Interviewer: The target is an alphaproteobacterial cytochrome c: MLLPAAASGAAADQVDQGQPLYAENCASCHGVKLEGQPDWRRRLDSGRMPAPPHDASGHSWHHSDAALFRLTKQGVAAVVGNGYQSDMPAFAEVLSDDEIRAILDYIKGTWPAKQRQVQAEISRDASALSQ

The starting binder is a nanobody: EVQLLESGGGEVQPGGSLRLSCAASGFTSGDPTTSWYRQAPGKQREWVSIIIKGDSTAYAESVKGRFTISRDNAKNTLYLQMSSLRAEDTAVYYCARYDRVFRGGKIRRYTYWGQGTLVTVKP

Computed backbone of the complex, before any changes:
Amino acid sequence: MLLPAAASGAAADQVDQGQPLYAENCASCHGVKLEGQPDWRRRLDSGRMPAPPHDASGHSWHHSDAALFRLTKQGVAAVVGNGYQSDMPAFAEVLSDDEIRAILDYIKGTWPAKQRQVQAEISRDASALSQ
Amino acid sequence: EVQLLESGGGEVQPGGSLRLSCAASGFTSGDPTTSWYRQAPGKQREWVSIIIKGDSTAYAESVKGRFTISRDNAKNTLYLQMSSLRAEDTAVYYCARYDRVFRGGKIRRYTYWGQGTLVTVKP
Repeated sequence: MLLPAAASGAAADQVDQGQPLYAENCASCHGVKLEGQPDWRRRLDSGRMPAPPHDASGHSWHHSDAALFRLTKQGVAAVVGNGYQSDMPAFAEVLSDDEIRAILDYIKGTWPAKQRQVQAEISRDASALSQ
Repeated sequence: EVQLLESGGGEVQPGGSLRLSCAASGFTSGDPTTSWYRQAPGKQREWVSIIIKGDSTAYAESVKGRFTISRDNAKNTLYLQMSSLRAEDTAVYYCARYDRVFRGGKIRRYTYWGQGTLVTVKP
């Protein structure tokens, strides 16, 4: 592997570009247009779930900010526990917290205003209950 | 040893067209996720386009409708067809290729970069 162009990117390593981070890390499973996998509501033959959409047709906007962050950072299997099998990996060792937030901000920014409002309420309610 | 080598850059007038190529060698995987990035002098590197398995594509808003990413997997070559070029498209263009190994709920990601090819759009 050739050296990354660290000098060219040193001062420019900003976390404000969630779309490229999504494209690089998420789109192969969740779709470049956030459309998810075909037949995403149906278990695969392995018993695992296909990657759902991240647009308004999916259910990502039904989760709080904290839940989305945790699922991305720790991976679905670790968050669900009890031996649950998932193809959604942990990103803790490849993305910083700010990069994860940038990805989630990008995803949320693609939602219509109604879905953004519902998700904001879910996040607020989850914070009130996390005691 | 893996290598990515961009070519096709040059000088062009506004409204002109160029086709960039990125030749890949040393990779064993046949249907990779690959991207174009660009960096103008004094500016941050900026994502341009991506093509993933199954030939699904996405574009930065600033280039949508003017640039087309494509590839020829038999030749291990990624392309960027650029049209309706503007002065703000002046930059060094880089290809990037991602090798990913997913195993046991973990992802290992390796990103490879080319050396870049310069595109200059002049009035």

Where do they meet?

Designer: All structures here are models, and every binding outcome is a prediction drawn from them, not a measurement. Numbering runs sequentially along each chain, with no antibody scheme. Binder W47, I50, I52 and Y98 cover a largely helical target stretch from Q19 to V32, including acidic E24. In CDR3, G105 and I107 meet the target loop spanning P89 to V94. This design is our first reference.

Interviewer: Does I50Y/Y112V compromise recognition of the target?

Designer: Yes, predicted recognition is compromised. I50 in CDR2 rests against target A23, while binder Y112 makes no consistent contact. The variant cannot be placed reliably, so crowding by the larger tyrosine is only an inference.

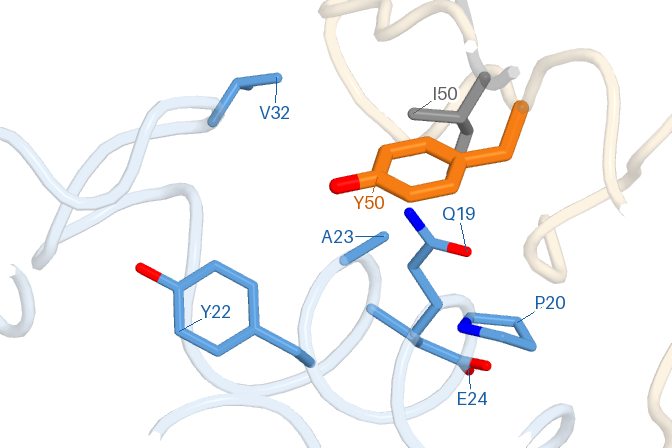
I50Y near target A23 and E24, with the old side chain gray, the new one orange and target residues blue. Here and below, any dashes link polar atoms that lie close in one sampled model; only those that persist from model to model count as bonds in the text.

Interviewer: How does T33E/S56Y affect binding strength?

Designer: Predicted strength decreases. T33 in CDR1 has no regular partner, and S56 in CDR2 grazes target V32. No dependable pose emerges, but a glutamate near target E24 might be repelled.

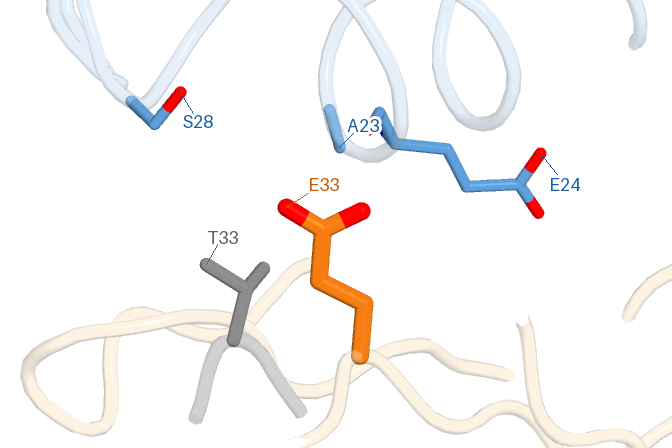
T33E beside target A23, E24 and S28.

Interviewer: Is Y59S/R109N tolerated without loss of affinity?

Designer: No, computed affinity falls. Binder Y59 skims target Q19, and R109 in CDR3 skims target E24, N25 and V94. With the variant's placement uncertain, these faint contacts don't explain the loss.

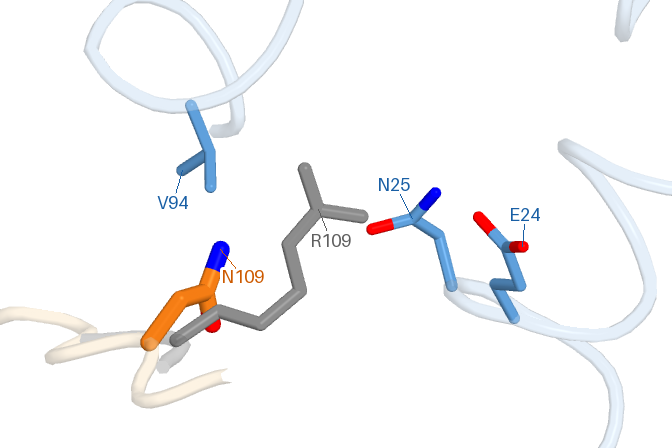
R109N with target E24, N25 and V94.

Interviewer: Would T33N/R100L be a gain or a loss?

Designer: A predicted gain, making this the reference. Binder N33 now brushes target A23 and E24. In CDR3, R100 lightly touches target E24, N25 and S28, whereas L100 keeps only E24. Such small changes leave the cause unclear.

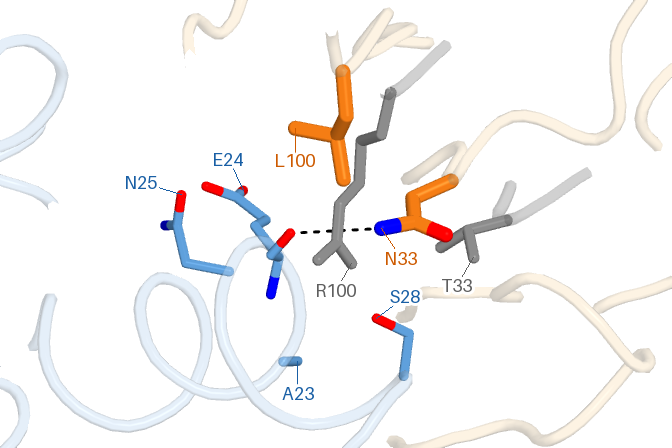
R100L and T33N near target A23, E24, N25 and S28.

Interviewer: Does I50R/I52Y/S56Y compromise recognition?

Designer: Yes, severely, in the prediction. In the reference, I50 lies against target A23 and E24, I52 against target A27 and V32, and S56 against V32 too. Three larger side chains may overcrowd this mostly nonpolar patch, though no trustworthy pose shows it.

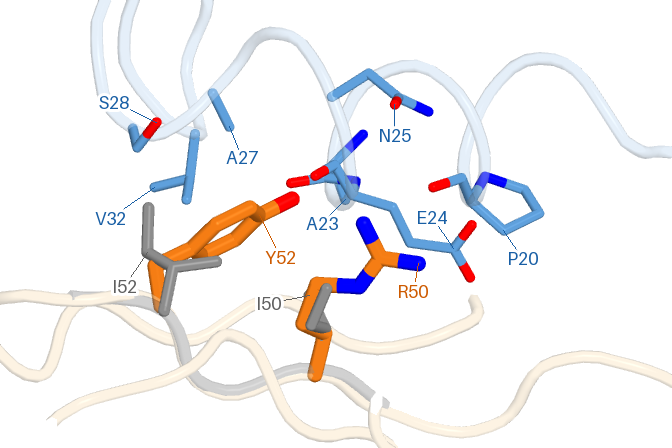
I52Y and I50R overlaid on the reference pose, near target A23, E24, A27 and V32.

Interviewer: What does Y98E/R108H do to binding strength?

Designer: Modelled strength decreases, and the pose is uncertain. In the reference, Y98 hydrogen-bonds to target E24, and R108 forms a salt bridge with target E93. Glutamate probably repels the first acid, while mostly neutral histidine would pair poorly with the second.

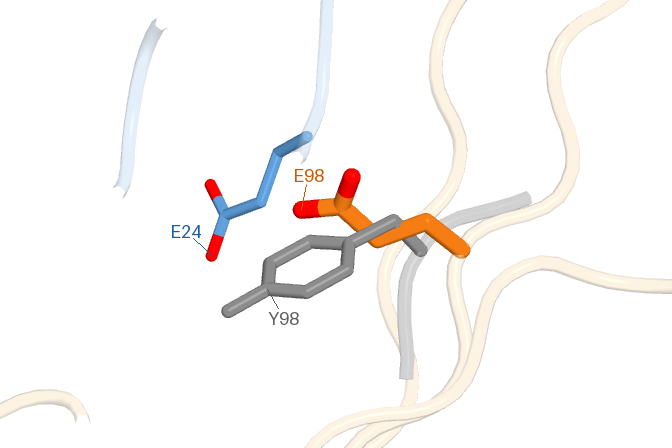
Y98E beside target E24.

Interviewer: Is S56G/Y98R/F102I tolerated?

Designer: Yes, and predicted affinity even improves, so it becomes the reference. Binder R98 replaces tyrosine's hydrogen bond to target E24 with a salt bridge, and binder S35 gains a hydrogen bond there. Binder R109 gives up E24 for the backbone of target V94. G56 eases off target V32, and I102 keeps phenylalanine's contact with target P89. The new charge pair plausibly helps, but no mutation is isolated.

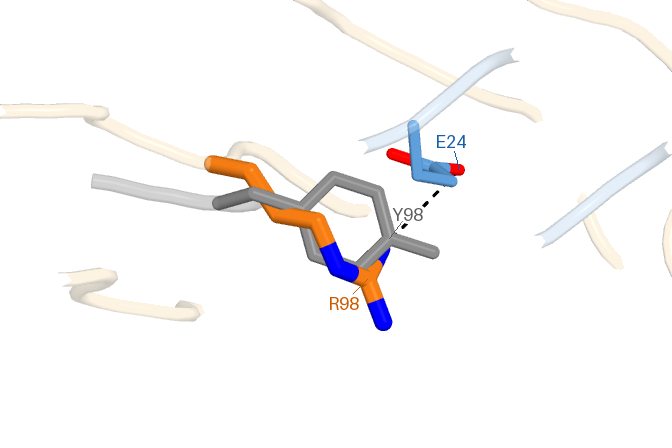
Y98R beside target E24.

Interviewer: Is D31N/I52V/I107A a gain or a loss?

Designer: A computed gain, carried forward as the reference. The pose shifts. The smaller A107 releases target V94 but retains target P89, F91 and its backbone bond to A90. Binder L100 now reaches F91, while binder R109 loses its V94 bond. V52 exchanges target A27 for S28, and binder N31 remains unengaged. Smaller side chains may let the binder settle differently.

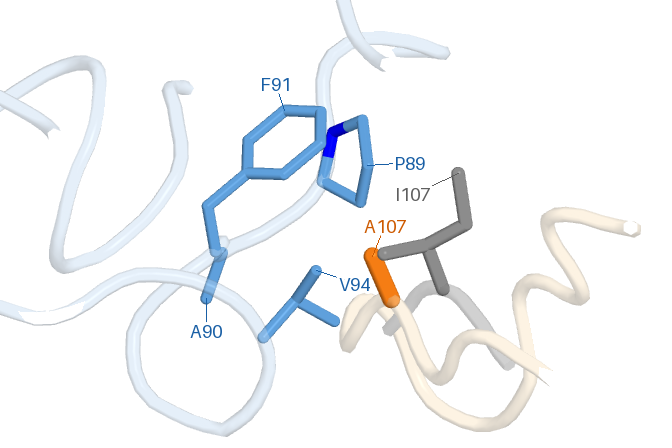
I107A with target P89, A90, F91 and V94.

Interviewer: Does G56L/L100N/G105M compromise recognition?

Designer: Yes, predicted recognition drops sharply. L56 presses against target A27 and V32, but polar N100 loses target F91, and M105 lacks glycine's backbone bond to target A90. The binder moves, and its S35 and Y37 both lose hydrogen bonds to target E24. Both halves of the site apparently suffer.

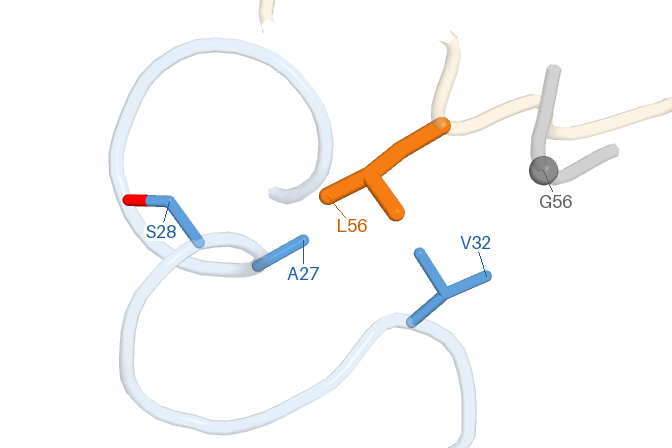
G56L near target A27, S28 and V32.

Interviewer: What is the impact of R98P/I102R/R109S?

Designer: Expected binding strength decreases greatly, with no reliable pose. Proline cannot reproduce the salt bridge to target E24, and R102 brings charge where isoleucine meets nonpolar target P89. Serine is probably too short to replace R109's hydrogen bond to target N25 and packing against target V94.

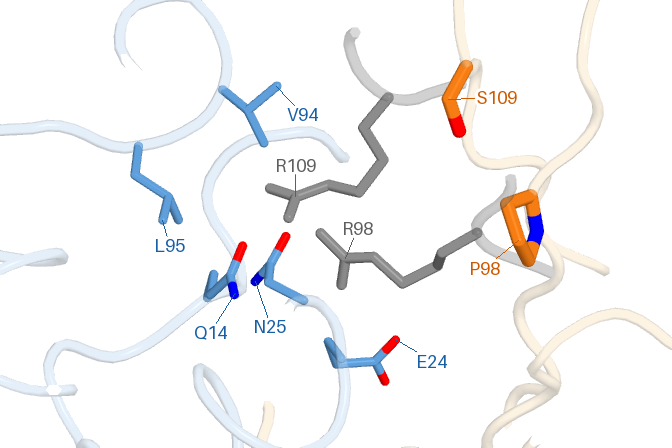
R109S and R98P overlaid on the reference pose, near target E24, N25 and V94.

Interviewer: Is R98F/K106R tolerated without losing affinity?

Designer: Yes, predicted affinity is about unchanged, so the reference stays. In a shifted pose, F98 lies against target E24 without a salt bridge, while R106 turns lysine's glancing contact with target E93 into one. Binder W47 loses target A23. The bridges may offset each other, or packing may suffice at position 98.

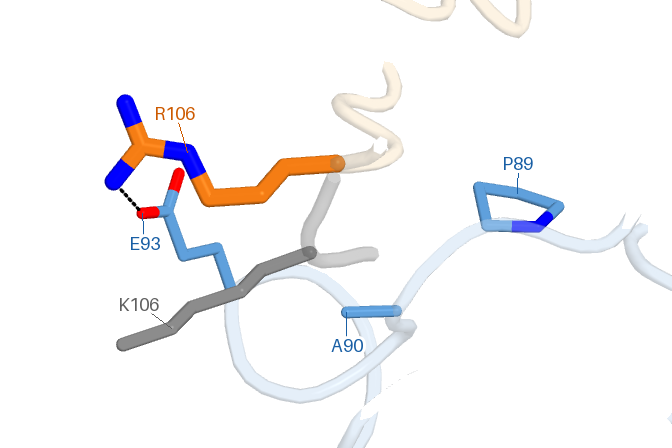
K106R with target P89, A90 and E93.

Interviewer: Would N31S/N33I/A107L be a gain or a loss?

Designer: A predicted loss. Binder S31 stays unengaged, I33 leans on target E24, and L107 reaches target V94. However, the pose shifts and hydrogen bonds disappear between binder 107 and target A90, binder S35 and target E24, and binder Y59 and target Q19. The added contacts seemingly cannot compensate.

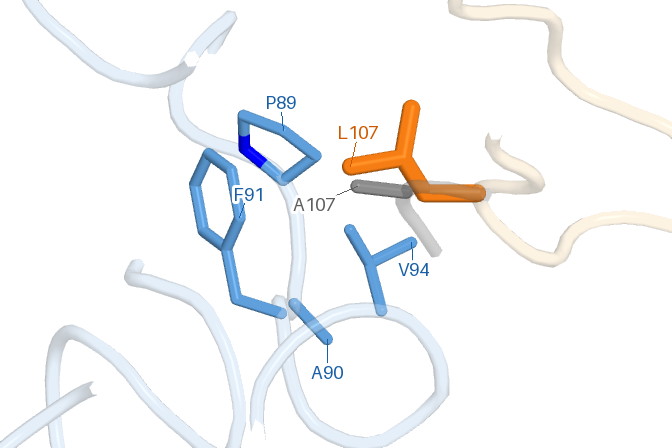
A107L with target P89, A90, F91 and V94.

Interviewer: Does N33E/K106R compromise recognition?

Designer: Yes, modelled recognition weakens. Light contacts become a hydrogen bond from E33 to target S28 and a salt bridge from R106 to target E93. Yet binder S35 loses target E24, and binder W47 loses target A23. As with T33E, an acid near E24 may be unfavorable.

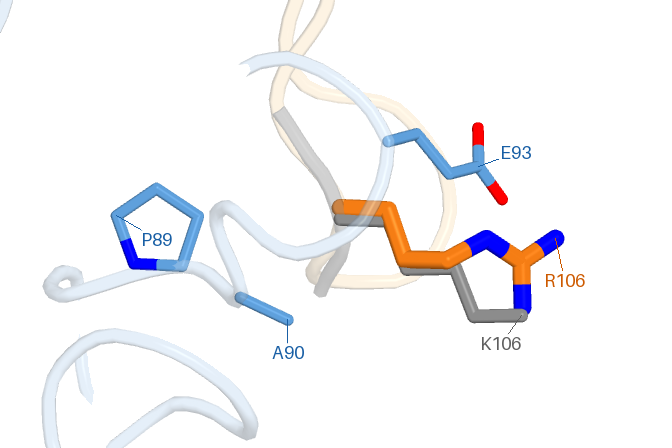
K106R near target P89, A90 and E93.

Interviewer: How does I50H/T57V/R108I change binding strength?

Designer: Computed strength decreases. H50 keeps isoleucine's packing and adds a hydrogen bond to the backbone of target A23, but binder W47 loses that alanine. Binder 57 still grazes target V32, and I108 drops arginine's faint contact with target E93. Burying polar histidine may cost more than its bond returns.

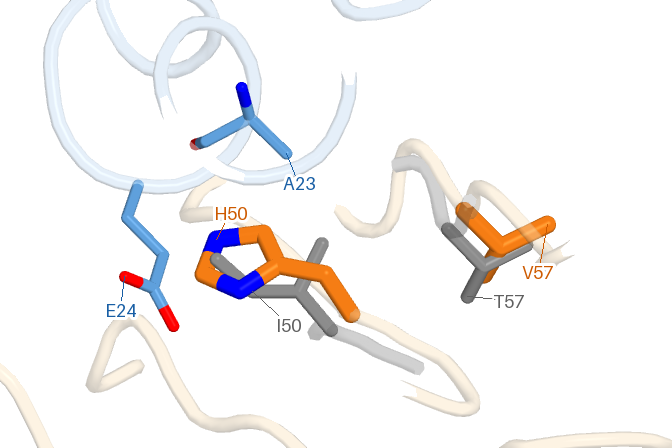
I50H and T57V with target A23 and E24.

Interviewer: Is I50V/K106F tolerated?

Designer: No, predicted affinity declines. F106 packs more closely than lysine against target A90 and E93, but the shorter V50 no longer reaches target E24, and binder W47 loses target A23. Thinner packing over the helix could be responsible.

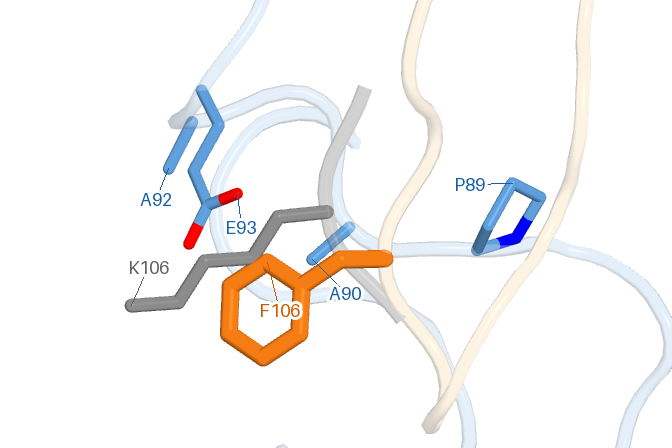
K106F near target P89, A90 and E93.

Interviewer: Is I50T/A58S/R109F a gain or a loss?

Designer: A modelled loss. T50 loses target E24, and S58 loosens alanine's contact with target V32. F109 trades a hydrogen bond for broader packing across target N25, F91 and V94. As the pose shifts, binder R98 bonds to N25, but binder L100 leaves F91. The two new hydroxyls may suit their nonpolar surroundings poorly.

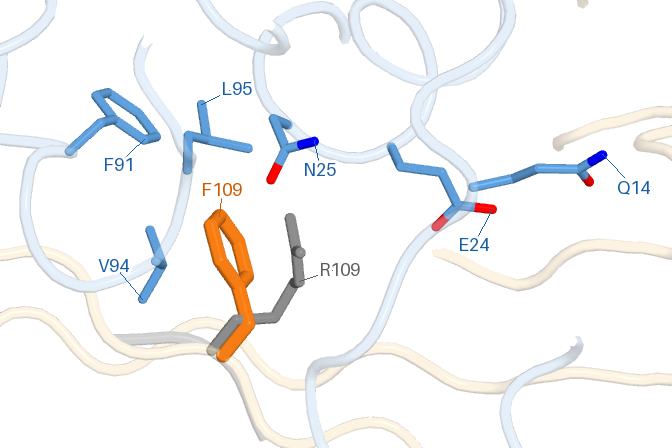
R109F with target N25, F91 and V94.

Interviewer: Which design is best overall?

Designer: The one carrying D31N/T33N/I52V/S56G/Y98R/R100L/F102I/I107A. It is predicted to bind far better than the start, with moderate confidence in its interface. Its sequence is: EVQLLESGGGEVQPGGSLRLSCAASGFTSGNPNTSWYRQAPGKQREWVSIIVKGDGTAYAESVKGRFTISRDNAKNTLYLQMSSLRAEDTAVYYCARRDLVIRGGKARRYTYWGQGTLVTVKP

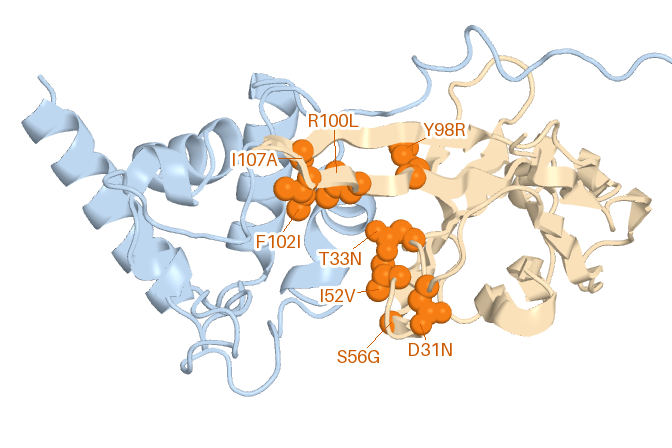
The whole final complex, with the target pale blue, the binder pale orange and side chains that differ from the start as orange spheres.

Interviewer: What does this target want from a binder?

Designer: The predictions favor surrounding target E24 with hydrogen-bond donors, binder S35 and Y37, plus arginine at 98, although phenylalanine does about as well alongside K106R. They favor nonpolar cover from target P20 to V32, supplied by binder W47, I50, V52 and A58, with a small residue at 56. Against target P89 and F91, they favor aliphatic L100, I102 and compact A107. Binder G105 and A107 hold the backbone of target A90, and the long R109 spans target N25 and V94.

They disfavor variants that replace binder I50, put acids at 33 or 98, put proline at 98, or add bulk at 56, 105 or 107. Because the mutations come in groups, each single-position preference remains an inference.